# Binding a helix, a loop and a strand of L-threonylcarbamoyladenylate synthase

A surface that mixes exposed hydrophobic side chains with charges and open backbone poses a chemical problem: a binder must cover the nonpolar parts without stranding the polar groups between them. The site studied here, on L-threonylcarbamoyladenylate synthase from Saprospiraceae, was such a surface. All structures and outcomes below came from computational prediction, and no binding was measured.

Target sequence: MMNFLEEAEFSAQLILKNEVILYPTDTIWGIGANINDKSSVERVASIKQRPPNKSFIVLVNSLEMLKRYVIRLHPRIETLLYFHKQPLSIIYPHVKDIPDYLLADDKSLAIRVCHHPFCKELIRILDQPLISTSANFSGEPSPGDFSEINPLLLHKVDYVVEFGRIQKEKSQPSVIAKYDEEGELIFIRE

Starting 64-residue minibinder: VSERELTKEERREFALKYFEREFEEGLEEYEDRDDDDDDEREERLLSFIYYVYSVIERLRRRRR

Predicted structure:
């Protein structure tokens, strides 16, 4: 049985070989793939039965990593991200070094700084953002924990992470917000 | 399945709930700090708490 660090390394190598994994996050369980391999990204959408042209959320492991991909991070948002505790996905209007097929039609991208220890280690090893989308078929409810994940979905991914399958409290999808020129957040999803 | 858009009032209420929790947790972190040698971090934490409070105040004062 792999320990925490060994499993993060194993999972990272699978992603870098363009395989699809199911993994725990600081919100609900997610499906992850190599952002730099278009066919793997398309496979995630296919597994989810997701409508075409929907953008994904990507995870980074720190504010420092986020700054590598966002152009002109507003100081108020930087301060918020430095200290905040609750999961928050923010739609950034201007990003760099992200494949265009991950972006929304207006070129924006939702990014979350993930605080889950497994995700942080996985992303550290990858040294690139990780695709995140909820571990459910489109049209079905988001799973509150691992036991609520549709078993059929488990068979469609290449690897299901062992770490974190038992959790004390149910989880919900991340809050999604965007911000205006003044640095004010506008919340889009609970 | 696409995400449901929130109404203006729902967005305001949601933002208020989010920032109120962040304010409480920020105050707790400040109150629970040890004799902290890092004055820069303390000042940044206070700046965060102040910013969050100012957002809460702005959200509570909506125009009709």
């Amino acid at each position: 049985m792999m320990n925490f660090l060994e499993e993060a390394e194993f999972s990272a190598q699978l992603i870098l070989k363009n395989e699809v994994i199911l993994y725990p996050t600081d919100t609900i369980w997610g499906i992850g793939a190599n952002i730099n391999d278009k066919s793997s990204v398309e496979r995630v959408a296919s597994i989810k039965q997701r409508p075409p042209n929907k953008s994904f959320i990507v995870l980074v492991n720190s504010l420092e990593m986020l700054k590598r991909y966002v152009i002109r991070l507003h100081p108020r948002i930087e301060t918020l991200l430095y200290f905040h505790k609750q999961p928050l996905s923010i739609i950034y209007p201007h990003v760099k070094d992200i494949p265009d097929y991950l972006l929304a039609d207006d070129k924006s991208l939702a990014i979350r700084v993930c605080h889950h220890p497994f995700c942080k280690e996985l992303i550290r090893i990858l040294d690139q953002p990780l695709i995140s989308t909820s571990a459910n078929f489109s049209g079905e409810p988001s799973p509150g924990d691992f036991s609520e994940i549709n078993p059929l979905l488990l068979h469609k991914v290449d690897y299901v992470v062992e770490f974190g399958r038992i959790q004390k409290e149910k989880s919900q999808p991340s809050v999604i917000a965007k911000y205006d020129e003044e640095g004010e957040l506008i919340f889009i999803r609970e | 399945v696409s995400e449901r858009e929130l109404t203006k009032e729902e967005r305001r209420e949601f933002a208020l709930k989010y920032f109120e929790r962040e304010f409480e947790e920020g105050l707790e972190e400040y109150e629970d700090r040890d004799d902290d040698d890092d004055d820069e971090r303390e000042e940044r934490l206070l700046s965060f708490i102040y910013y969050v409070y100012s957002v809460i105040e702005r959200l509570r004062r909506r125009r009709r």

The binder's first helix lay against the target's H84–L88 loop and the strand bearing F187, while its second faced the target helix spanning R76–F83. Each step edited the working design, the best so far, and was compared with it.

## The helical face and the adjoining loop

Step 1, E3->D/F48->L, made predicted binding much weaker and was discarded. The binder's F48 had rested against target T79, L80, F83 and H84, whereas its loop residue E3 only grazed the strand. The variant could not be placed reliably. Leucine may have covered too little of the helical face, although the edits were not separated.

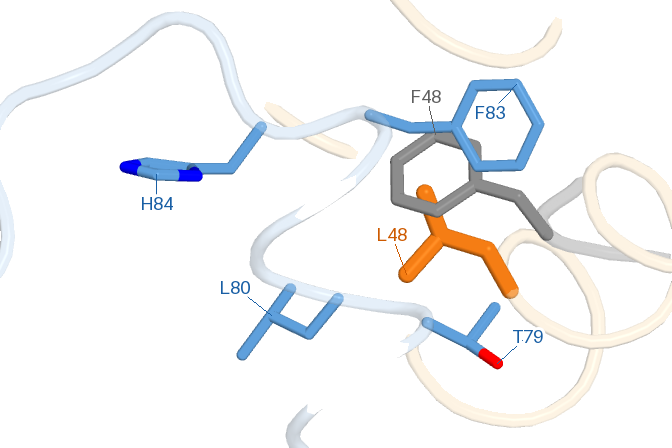
F48->L beside target T79, L80, F83 and H84, with the old side chain gray, the new one orange and target residues blue. In every panel, a dashed line is a polar contact in that particular model; some don't hold up in repeat predictions, and the text doesn't count them.

Step 2, E29->D/R44->F, left predicted binding essentially unchanged and was not kept. The shorter acid in the first helix preserved the salt bridge to target K85. In the second helix, phenylalanine retained the arginine's contacts with target Y82 and F83 and reached T79, without evident benefit.

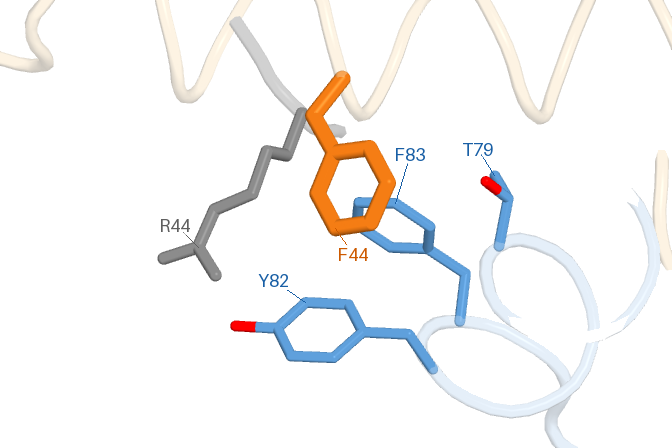
R44->F with target T79, Y82 and F83.

With F14->A/F48->Y in step 3, predicted binding was stronger, and this became the working design. Alanine gave up most of the first-helix phenylalanine's contact with target V175, F187, R189 and E190. Tyrosine kept a ring against target T79, L80 and F83, though not H84, which now hydrogen-bonded to binder Y18. Less crowding near the strand or a more polar ring edge might have helped, but neither edit could be credited alone.

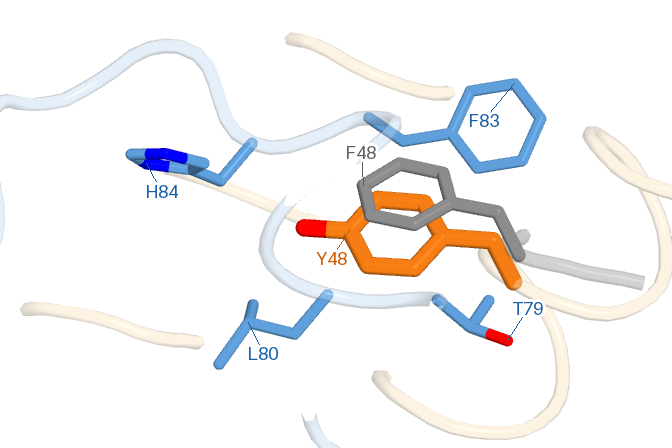
F48->Y with target T79, L80, F83 and H84.

Step 4 introduced E22->K/Y48->M, giving far weaker predicted binding, and was dropped. The binder's E22 had hydrogen-bonded to target Q86 and the backbone of K85 and Q86. Lysine cannot accept such bonds, and turned instead to the backbone of L80 and F83. Binder Y18 lost hydrogen bonds, and binder E29 its salt bridge. Methionine touched the same residues as tyrosine, so the disrupted loop network was the more visible explanation.

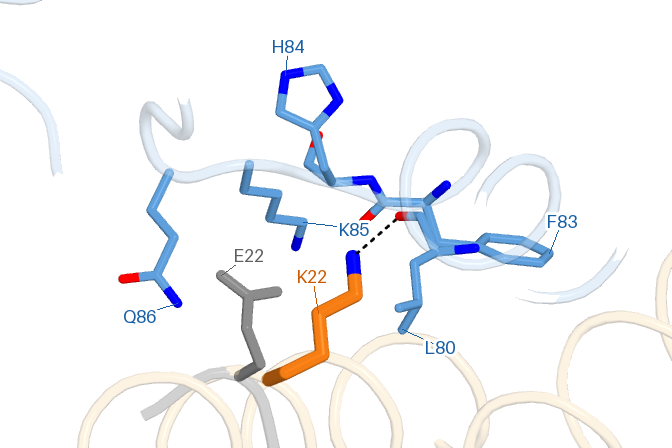
E22->K with target L80, F83, H84, K85 and Q86.

## The strand and the rim of the helix

Predicted binding grew stronger in step 5, R11->G/Y51->Q, and both edits were carried forward. Glycine removed a first-helix side chain that had touched target I186, and the binder's nearby L6 formed a backbone-to-backbone hydrogen bond with target I188. In the second helix, glutamine kept the tyrosine's contact with target R76 and added a hydrogen bond to its backbone. Either new bond could have contributed.

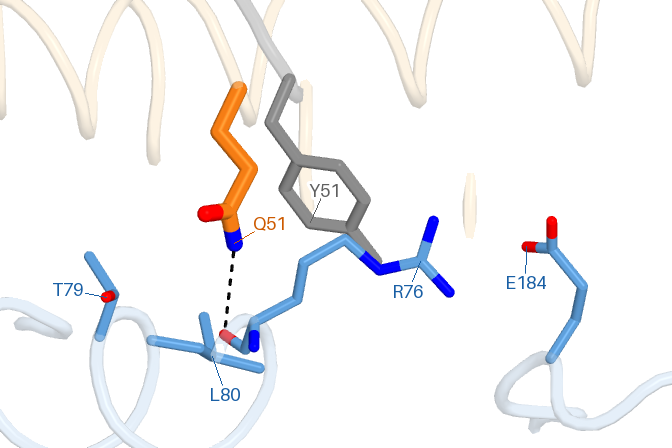
Y51->Q with target R76, T79, L80 and E184.

Step 6, E5->H/L45->M, weakened predicted binding and was set aside. Binder loop position 5 still only brushed target I188, and methionine in the second helix met target F83 as leucine had. The contacts did not explain the loss.

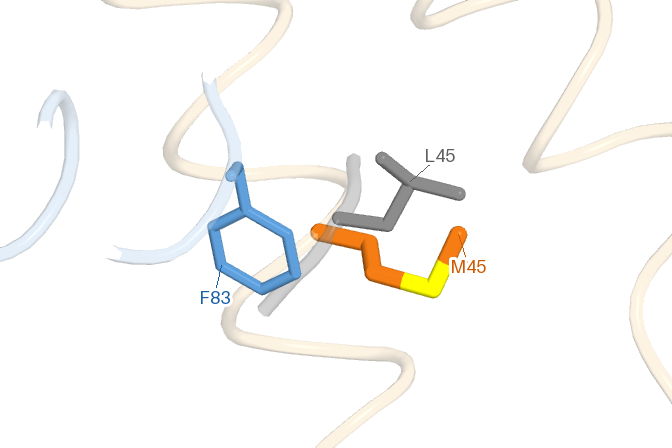
L45->M with target F83.

After A14->F/A15->M in step 7, predicted binding was much weaker, so the alanines stayed. Both had sat against target F187. Their larger replacements reached target V175 and the binder shifted, losing hydrogen bonds from its Y18 and E22 to target Q86, and contact between its F19 and target L80. Phenylalanine had been accommodated at position 14 initially, so the methionine or the combined bulk probably pushed the helix out of place.

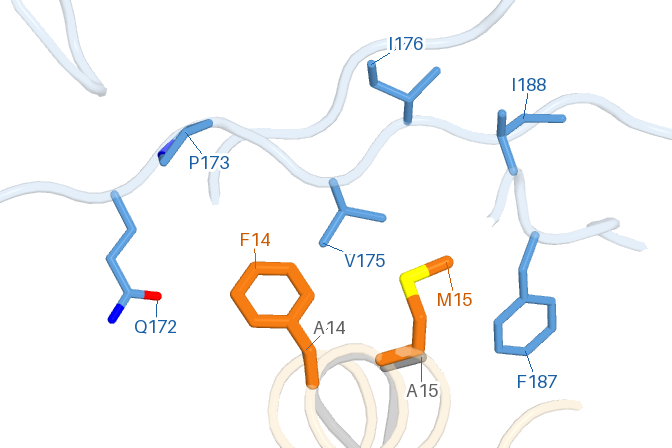
A14->F/A15->M, with the old binder laid onto the new pose, near target Q172, P173, V175, I176, F187 and I188.

Step 8, E5->L/E25->S, made no appreciable difference to predicted binding and was not adopted. Leucine settled against target I188, which glutamate had only skimmed, while serine in the first helix relinquished most contact with target K85. These changes were either minor or offsetting.

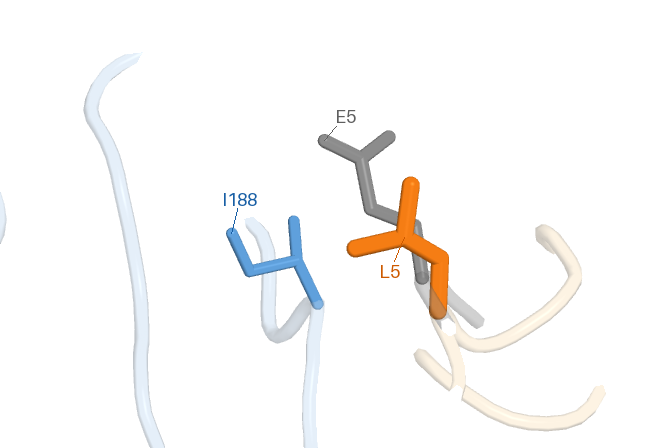
E5->L with target I188.

In step 9, Q51->I/R58->N left predicted binding far weaker and was rejected. Isoleucine, whose side chain cannot hydrogen-bond, left target R76 for T79. Further along the second helix, asparagine lost the arginine's salt bridge to target E184. Losing these polar links apparently outweighed any relief of repulsion between binder R58 and target R76, though their separate costs remained unknown.

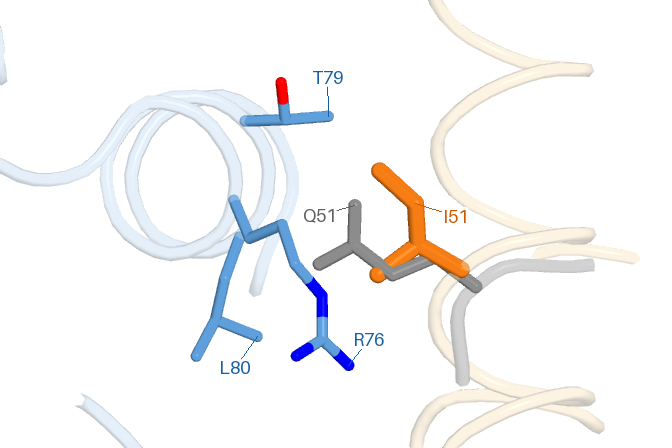
Q51->I with target R76, T79 and L80.

## The periphery

Predicted binding held level in step 10, E3->D/E5->L, and the working design stood. Aspartate formed a salt bridge to target K54 where glutamate had no consistent partner, and leucine again met target I188. Contacts from this loop may have been too exposed or mobile to matter.

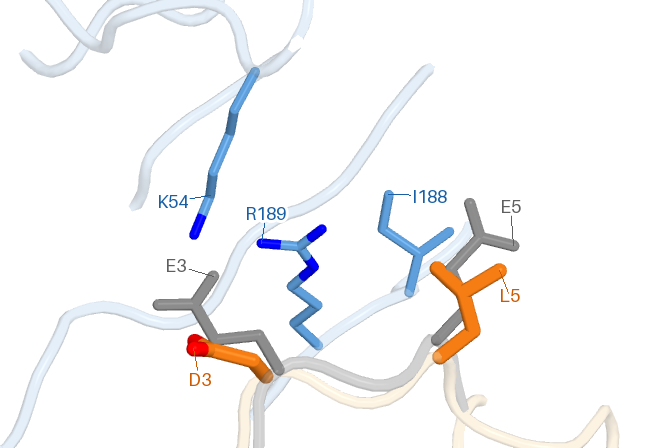
E3->D/E5->L with target K54, I188 and R189.

Step 11, G26->A/R64->Q, produced about the same predicted binding and was not retained. Neither the first-helix position nor the binder's terminal residue engaged the target consistently, before or after. Bonds appeared elsewhere, from binder E3 to target R189 and binder Y18 to target H84, without apparent gain.

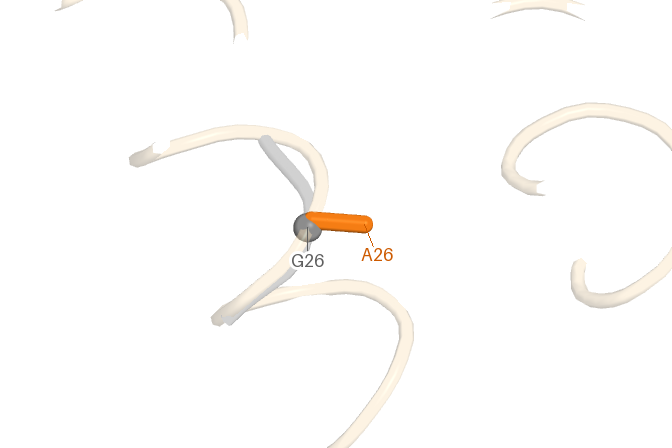
G26->A, with no target residue close enough to be drawn.

With E3->D/K17->R in step 12, predicted binding again stayed level, and neither edit was kept. Previously unengaged, binder positions 3 and 17 formed salt bridges to target R189 and E190, respectively. Water competes well for exposed charges, which may explain the small return. The repeated tolerance of E3->D also pointed to F48->L as the likelier cause of the loss in step 1.

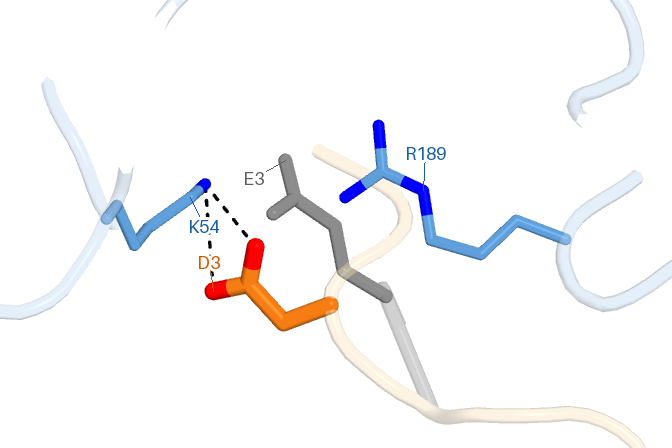
E3->D with target K54 and R189.

## The aromatic contacts and Q86

Step 13, R21->H/Y48->Q, gave much weaker predicted binding and was abandoned. The binder's R21 had leaned against target Q86, and its Y48 had covered target T79, L80 and F83. No dependable complex emerged. Histidine may have contributed, but every non-aromatic replacement at position 48 had now accompanied a large loss, suggesting that this patch needed a ring.

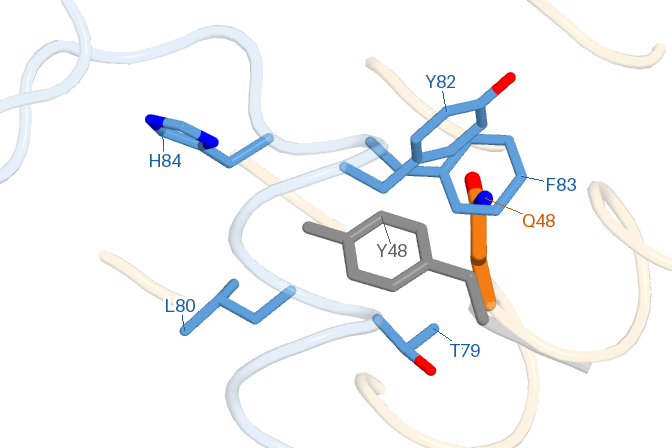
Y48->Q, with the variant laid onto the earlier design's pose, near target T79, L80, Y82, F83 and H84.

For Y18->F/R44->M in step 14, predicted binding was comparable, and the working design was retained. Phenylalanine lost the hydroxyl's bond to the target Q86 backbone, but kept its own backbone bond to Q86 and the ring contacts with Q86, L88, V175 and F187. Methionine met target Y82 and F83 as arginine had. The hydroxyl therefore appeared dispensable.

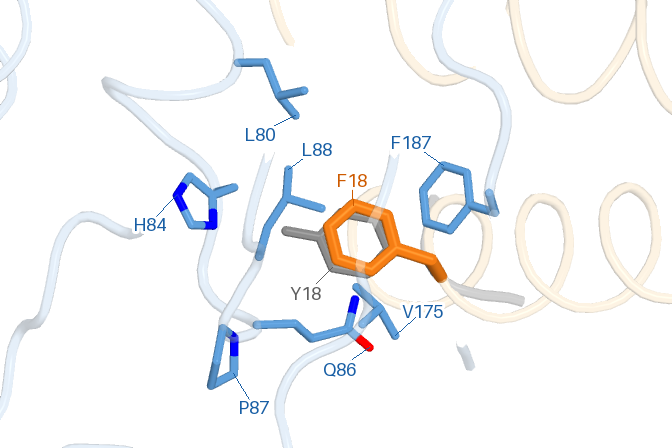
Y18->F with target L80, H84, Q86, P87, L88, V175 and F187.

Step 15, Y18->Q/F19->L, made predicted binding far weaker and was discarded, with no trustworthy pose to inspect. It removed adjacent first-helix rings: Y18 had spanned the target's loop and strand, and F19 had linked target L80 and F187. Since phenylalanine had sufficed at position 18, lost aromatic surface was a plausible cause, at either position or both.

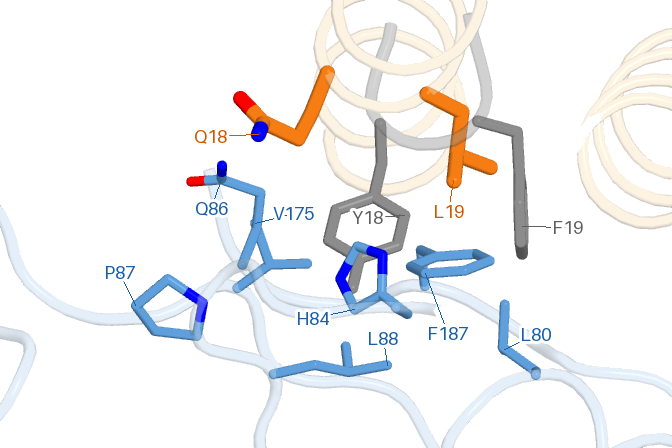
Y18->Q/F19->L with target L80, H84, Q86, P87, L88, V175 and F187.

## The interface as a whole

The best design came from step 5 and carried R11->G/F14->A/F48->Y/Y51->Q. Its interface was modelled with confidence, and its predicted binding was much stronger than that of the starting design.

Final sequence: VSERELTKEEGREAALKYFEREFEEGLEEYEDRDDDDDDEREERLLSYIYQVYSVIERLRRRRR

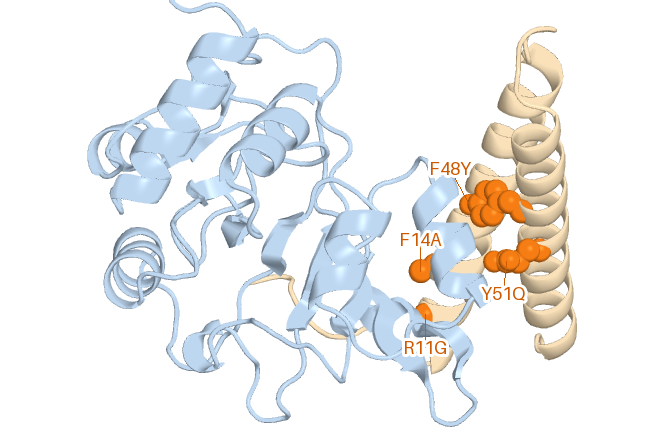
The whole final complex, with the target pale blue, the binder pale orange and side chains differing from the start as orange spheres.

The predictions favored aromatic rings at binder positions 18 and 19, covering target L80, L88, V175 and F187, and at 48, against target T79, L80 and F83. They favored small residues at binder positions 11, 14 and 15 beside the strand, with the binder's L6 backbone paired to target I188. Around this core they favored binder E22 for the target's K85–Q86 backbone, an acid at 29 for target K85, Q51 for the target's R76 backbone and R58 for target E184. Because edits came in pairs, these individual preferences remained inferences.

The changes to avoid, by the same predictions, were removing the rings, crowding positions 14 and 15 together, reversing the charge at 22 and stripping the polar links at 51 and 58. Leucine remained the safer choice at 45, while position 44 tolerated varied side chains and extra peripheral salt bridges brought no predicted advantage.